Q: A histidine in a loop of the target, FAD assembly factor SdhE from Betaproteobacteria, meets tyrosines from this nanobody's CDR3. What surrounds it?

The target sequence: MHADAPFRDTSVGDPSLEGLDGARALDERQHSRIRWRSRRGLLENDLFIQRFFQRHGEHLTVAHARGIYALMDLADNDLLDLLLERRDVPVTDHQDEARLVLALLRQS

The starting nanobody: QLQLVESGGGLVQAGGSMRLSCAASRNTANFLVGWHRQAPGKQRELVAKILLSSTYYADSVKGRFTISRDNTKNTVYLQMNSLKVEDTAVYYCAAYDYMEGQLYWGQGTQVTVSS

Structure prediction before any mutation:
């Protein structure tokens, strides 16, 4: 079995999150991984994401990380539409975690 | 402002069960809500917390305690089974509002487990 892109399955981008309680705080490596993985190609997305980490980075849980990875699996234009409130997160795995994170990303 | 009111505490025999409630004065569906406890002469310790439907438990209560929420009643519960004398403490509800960065505490409710 060759490696598939981890961003396309329901467990998303960081295997160390598998099986953990969602309310559990992130450790330092998990924190570093989501920060690195949240870099985007569109400047407007990156500005929302930078503000989010400045405000909330020290209080994130496993549930937030799962939501972040789910949102980071979107194409840049789809993510921007969500950030600009043009649509909401569809019904998918991790929808509630993605909505939790999206509310925080949308803060001015 | 958020007010948290704990209820359901009291006296129970070891091996028994008890359910605590934490009623919030407004919607806390997106808050991190948890139960802490403080026994006489000890520091306050985390017991359990819930964010959305995801939960976390201290090792000392895992398998015996269950945290849950009913967002239609703005209430978070702690079901405590197989109680031990060492579970005796004042139990506090806490809620963290990520949008405002604010932590709120309830007044506490006494749980006493007798042998």
């Amino acid at each position: 079995m060759h490696a598939d892109a981890p961003f396309r399955d329901t467990s998303v981008g960081d295997p160390s999150l598998e099986g953990l309680d969602g309310a559990r705080a992130l450790d330092e490596r998990q924190h570093s991984r989501i920060r690195w993985r949240s870099r985007r190609g569109l400047l407007e997305n990156d500005l929302f994401i930078q503000r989010f980490f400045q405000r909330h980075g020290e209080h994130l849980t496993v549930a937030h990380a799962r939501g972040i990875y789910a949102l980071m699996d979107l194409a840049d234009n789809d993510l921007l539409d969500l950030l600009l409130e043009r649509r909401d997160v569809p019904v998918t795995d991790h929808q509630d975690e993605a909505r939790l994170v999206l509310a925080l990303l949308r803060q001015s | 402002q958020l007010q948290l009111v704990e209820s359901g505490g009291g006296l129970v025999q070891a091996g028994g069960s008890m359910r605590l409630s934490c009623a919030a004065s407004r919607n806390t569906a997106n808050f991190l809500v948890g139960w802490h406890r403080q026994a006489p002469g000890k520091q306050r310790e985390l017991v359990a917390k819930i964010l959305l439907s995801s939960t976390y438990y201290a090792d000392s209560v895992k398998g015996r305690f269950t945290i849950s929420r009913d967002n239609t009643k703005n209430t978070v519960y702690l079901q405590m089974n197989s109680l031990k004398v060492e579970d005796t403490a004042v139990y506090y509800c806490a809620a963290y509002d990520y949008m405002e960065g604010q932590l709120y505490w309830g007044q506490g409710t006494q749980v006493t487990v007798s042998s």

A: That is target His59, with each chain numbered sequentially rather than by an antibody scheme. CDR3 also reaches the target's His64, Ala103, Leu104 and Gln107. CDR2 covers the target's Asp21 to Arg24 loop, Thr61 and a helical patch around Leu100, which CDR1 touches too. All structures and binding outcomes here come from computation, not measurement.

Q: What does the first step, A29R in CDR1, do?

A: The variant is expected to be a stronger binder, and Arg29 is carried forward. Neither the alanine nor the longer, positively charged arginine holds a steady contact with the target at this stage, so the contacts don't explain the gain.

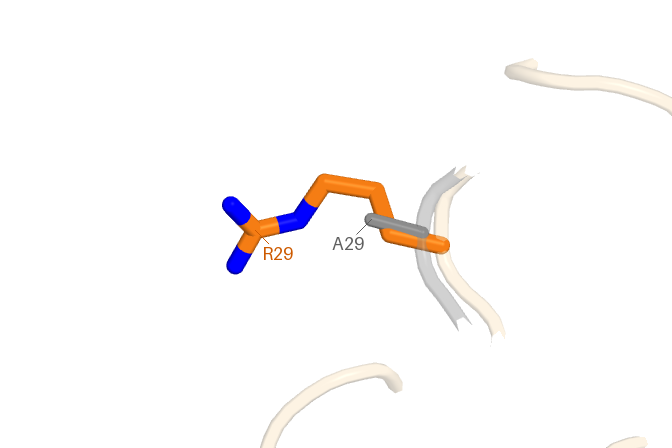
Close-up of A29R, with the old side chain gray and the new one orange; target residues, blue in these views, are too distant to appear here. Here and below, any dashes link polar atoms that lie close in one sampled model; only those that persist from model to model count as bonds in the text.

Q: And S53K, in CDR2?

A: Predicted binding is about the same as for the best design so far, so Ser53 stays. Neither serine nor lysine settles against the target, which suggests that the added charge finds no partner.

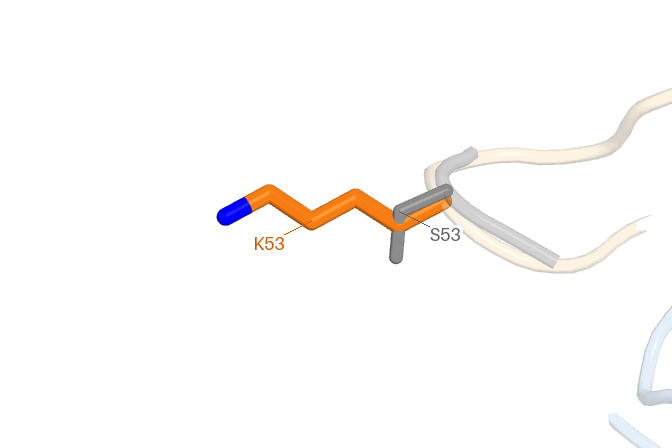
Close-up of S53K, with no target residue near enough to draw.

Q: What about Y98K, in CDR3?

A: This is expected to be a far weaker binder. The nanobody's Tyr98 hydrogen-bonds to the backbone of target His59 and rests against His59, His64 and Leu104. With lysine, no reliable pose emerges. A flexible, charged chain is probably a poor substitute for a broad ring among those side chains.

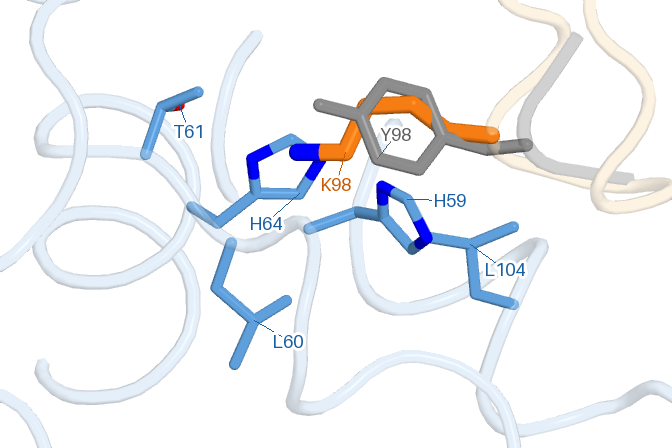
Y98K laid onto the earlier design's pose, with target His59, Leu60, Thr61, His64 and Leu104.

Q: How does T55L fare, in CDR2?

A: A far weaker binder is expected, and Thr55 remains. Both threonine and leucine only graze the target's Asp21, Gly22 and Ala23, so the contacts leave the large loss unexplained. Threonine's hydroxyl or branched shape might help CDR2 hold its form.

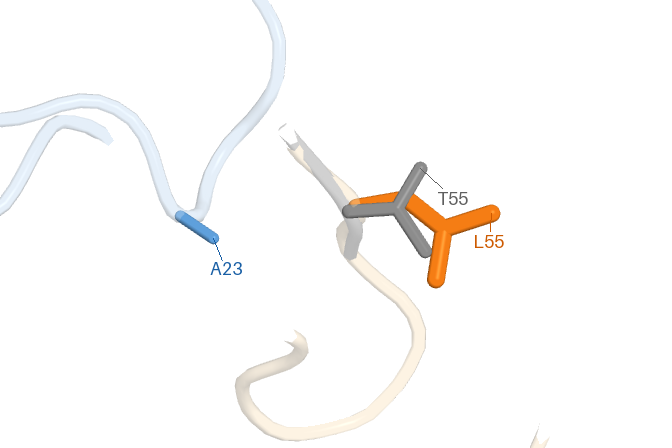
T55L beside target Ala23.

Q: What happens with Y98F?

A: Expected binding is essentially unchanged, and the tyrosine is retained. Phenylalanine still lies against target His59, His64 and Leu104. It lacks the hydroxyl and loses the hydrogen bond to the His59 backbone, while its own backbone bonds to target His56. Elsewhere, nanobody Tyr56 loses touch with target Ala23. The ring seems to do much of the work at position 98.

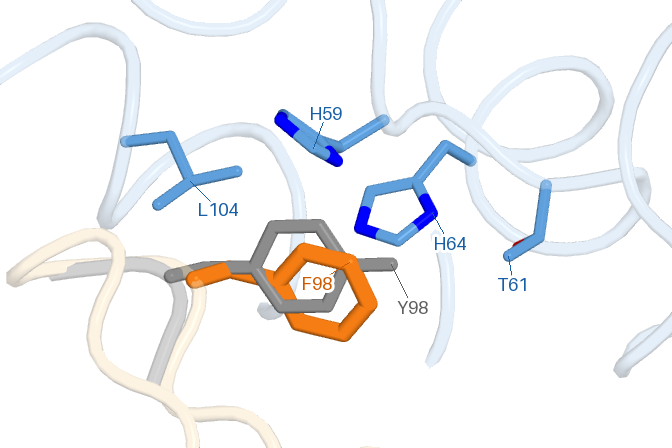
Y98F among target His59, Thr61, His64 and Leu104.

Q: And the replacement L52H, in CDR2?

A: It is expected to make a far weaker binder. The nanobody's Leu52 sits against Asp96, Glu97 and Leu100 on a target helix, whereas the histidine variant cannot be placed with confidence. Despite the acidic neighbours, this spot appears to suit a nonpolar side chain, which can fit against Leu100 and the carbon portions of the acids.

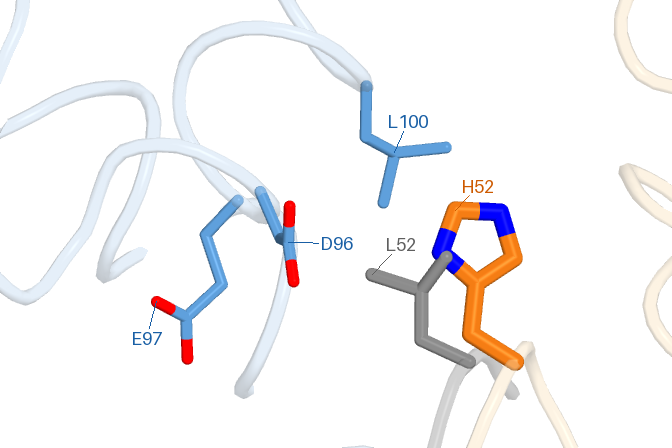
L52H with target Asp96, Glu97 and Leu100.

Q: What does Y98T give?

A: The result is expected to be a far weaker binder. Tyrosine's hydrogen bond and its fit against target His59, His64 and Leu104 give way to an uncertain pose. Threonine has a hydroxyl but is probably too short to span that surface. Together with the lysine and phenylalanine results, this points to a need for an aromatic ring.

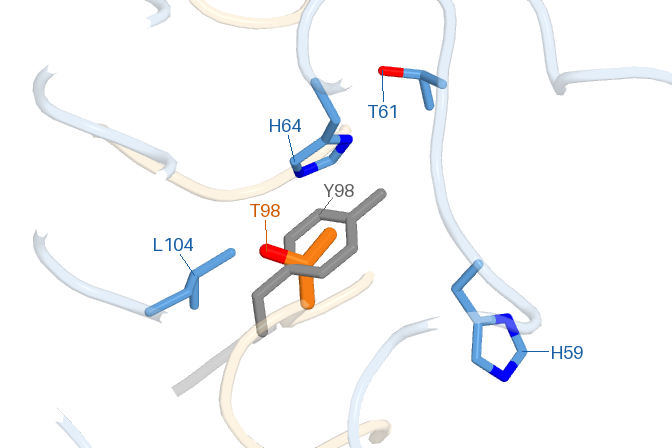
Y98T with target His59, Thr61, His64 and Leu104.

Q: What about its neighbour, with M99H?

A: A weaker binder is expected, so Met99 stays. The methionine lies along target Ala103, Leu104 and Gln107, and its backbone hydrogen-bonds to Gln107. Histidine preserves that bond and the packing against Gln107 but leaves Ala103 and Leu104. Losing this nonpolar contact is the likely cost.

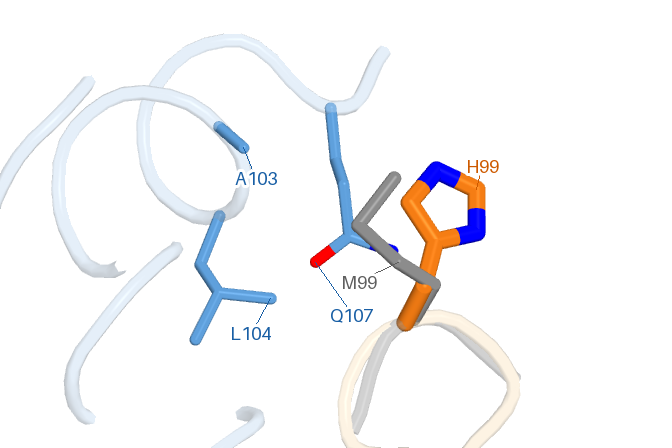
M99H beside target Ala103, Leu104 and Gln107.

Q: How does F31M, in CDR1, turn out?

A: This variant is expected to be a stronger binder, and Met31 joins Arg29 in the best design so far. Neither phenylalanine nor methionine steadily touches the target. The effect may be indirect, with the more flexible side chain letting CDR1 settle differently.

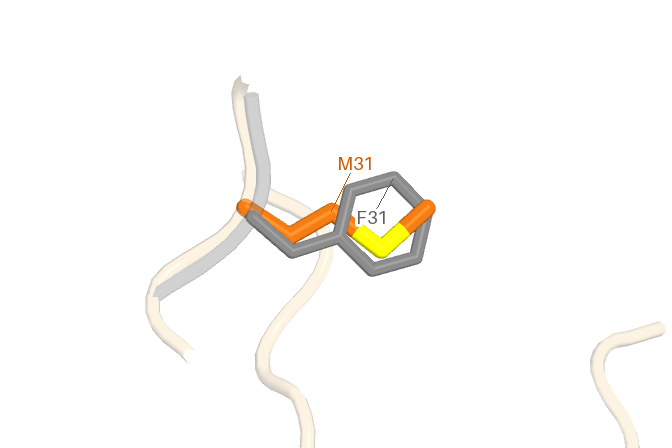
Close-up of F31M, with no target residue within drawing range.

Q: What if R29E reverses the charge at position 29?

A: The nanobody is then expected to be a weaker binder. In the best design so far, which now includes Met31, Arg29 forms a salt bridge with target Asp96. Glutamate makes no lasting contact and may be repelled by that aspartate. Arg29 is kept.

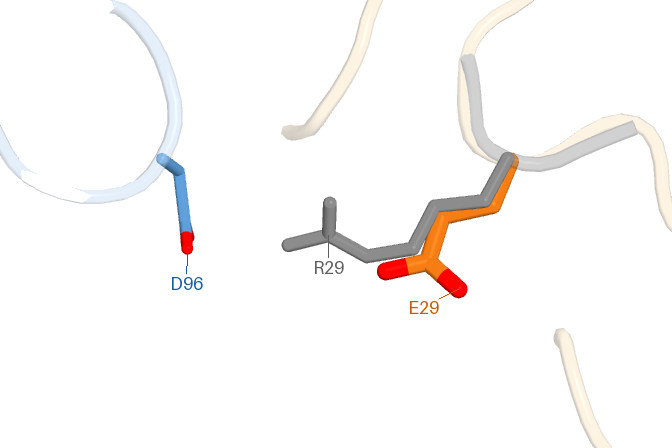
R29E with target Asp96.

Q: And N30D, next to it?

A: Predicted binding holds about level, and Asn30 stays. Asparagine and aspartate are similar in shape, and each leans on target Leu100. That contact seems indifferent to the added charge.

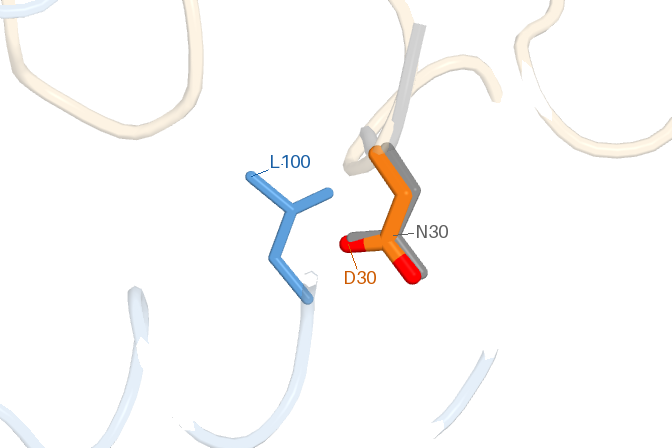
N30D beside target Leu100.

Q: What comes of L51M, in CDR2?

A: It is expected to be a weaker binder. The nanobody's Leu51 fits against target Thr61 and Leu100. Methionine keeps Leu100 and reaches target Ala23 and His64, but gives up Thr61. The branched leucine may fit more snugly, with less flexibility to lose on binding, so a wider reach need not help.

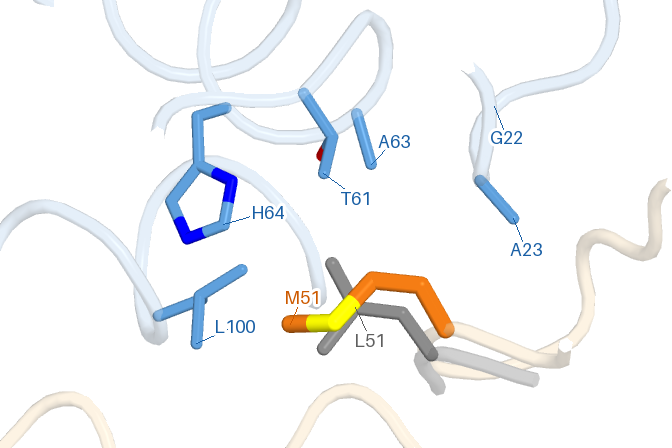
L51M with target Gly22, Ala23, Thr61, Ala63, His64 and Leu100.

Q: What does G101Q do in CDR3?

A: A stronger binder is expected, and Gln101 is carried forward with Arg29 and Met31. Glycine has no stable contact with the target. Glutamine hydrogen-bonds to the backbone of target Arg55 and rests against target His56. Its length and neutral amide plausibly let it extend the interface onto this helix.

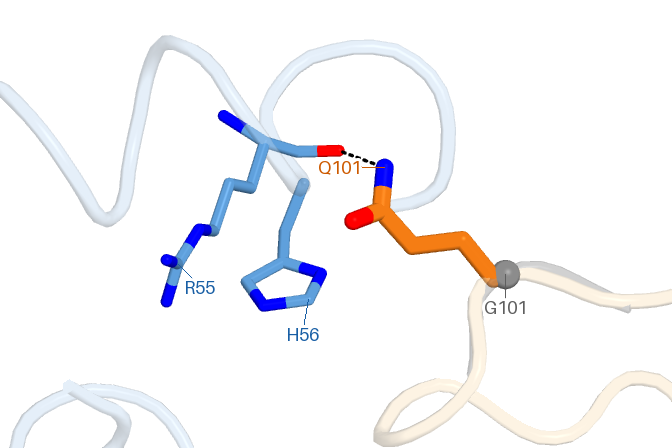
G101Q with target Arg55 and His56.

Q: And L103E, further along CDR3?

A: The expected strength of binding hardly moves, so the nanobody keeps Leu103. Neither leucine nor glutamate engages the target steadily, which may be why such different chemistry is tolerated.

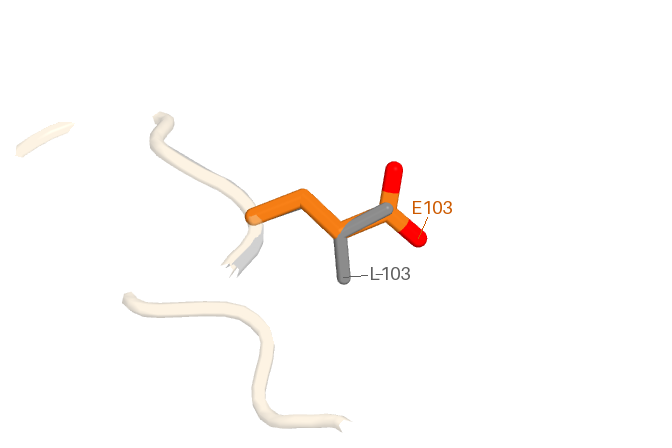
Close-up of L103E, with no target residue close enough to show.

Q: How does Y98F behave with Met31 and Gln101 in place?

A: This time it is expected to be a weaker binder, and Tyr98 stays. As before, the ring meets target His59, His64 and Leu104, and the bond to the His59 backbone gives way to one from the nanobody's backbone to target His56. CDR2's contacts also change: Leu51 gains target Ala23 and Ala63, while nanobody Tyr56 loses target Ala23 and Arg24. The lost hydroxyl, these shifts or both could be responsible. A replacement that looks neutral in one design can carry a cost in another.

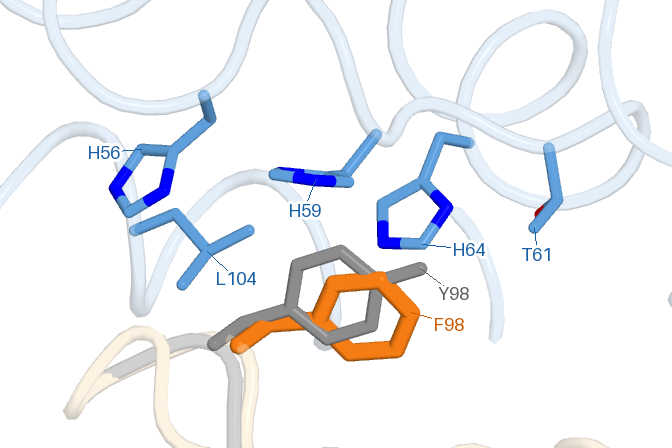
Y98F with target His56, His59, Thr61, His64 and Leu104.

Q: And N30D in this setting?

A: Again the variant is expected to bind about as well as the best design so far, which keeps Asn30. Either side chain touches target Leu100, consistent with shape mattering more than charge here.

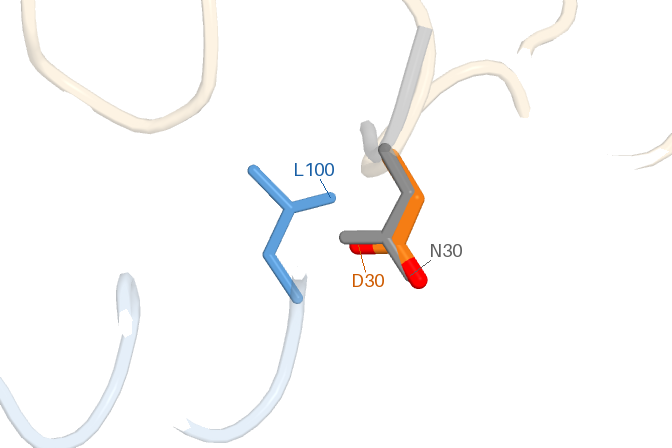
N30D next to target Leu100.

Q: What about M99H on this design?

A: Once more, a weaker binder is expected. The nanobody's Met99 now contacts target Leu104 and Gln107. Histidine retains Gln107, including the hydrogen bond from its own backbone, but loses Leu104. That loss is common to both M99H steps, which supports a role for nonpolar contact with this leucine.

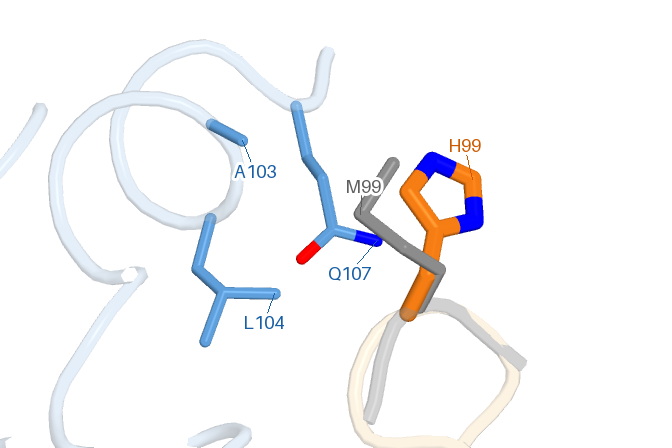
M99H with target Ala103, Leu104 and Gln107.

Q: What is the effect of Q101D?

A: The aspartate variant is expected to be a weaker binder. Glutamine's hydrogen bond to the target's Arg55 backbone and its contact with His56 both disappear, leaving only a brush with target His59. Aspartate is shorter, and its charged side chain cannot donate a hydrogen bond to a backbone carbonyl; either could explain the loss.

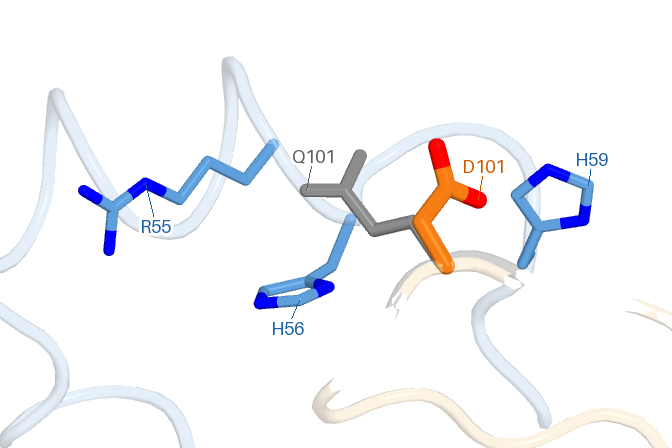
Q101D with target Arg55, His56 and His59.

Q: Which design comes out best overall?

A: The one carrying A29R/F31M/G101Q. It is expected to be a far stronger binder than the starting nanobody, and its interface is predicted with confidence.

Its sequence: QLQLVESGGGLVQAGGSMRLSCAASRNTRNMLVGWHRQAPGKQRELVAKILLSSTYYADSVKGRFTISRDNTKNTVYLQMNSLKVEDTAVYYCAAYDYMEQQLYWGQGTQVTVSS

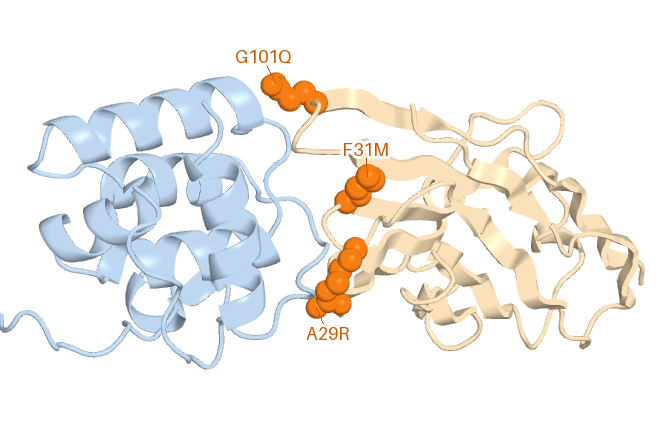
The whole final complex, with the target pale blue, the nanobody pale orange and the side chains of A29R/F31M/G101Q as orange spheres.

Q: So what does this target want from a binder?

A: In CDR3, the predictions favor an aromatic ring at position 98, preferably tyrosine, against target His59, His64 and Leu104. They also favor methionine at 99 to reach target Leu104, and glutamine at 101 to meet target Arg55 and His56. In CDR2, they favor leucines at 51 and 52 around target Leu100. In CDR1, they favor arginine at 29, opposite target Asp96. The nanobody's Met31 and Thr55 are preferred too, for reasons the contacts don't show. Its Lys49, Ser54 and Tyr56 cover the target's Asp21 to Arg24 loop, and its Tyr96 hydrogen-bonds to target His59, but no step tests these.

The predictions weigh most heavily against lysine or threonine at nanobody position 98, histidine at 52 and leucine at 55. They also disfavor glutamate at 29, methionine at 51, histidine at 99 and aspartate at 101. They leave room for charge at 30, 53 and 103, where the replacements tried make little difference to expected binding.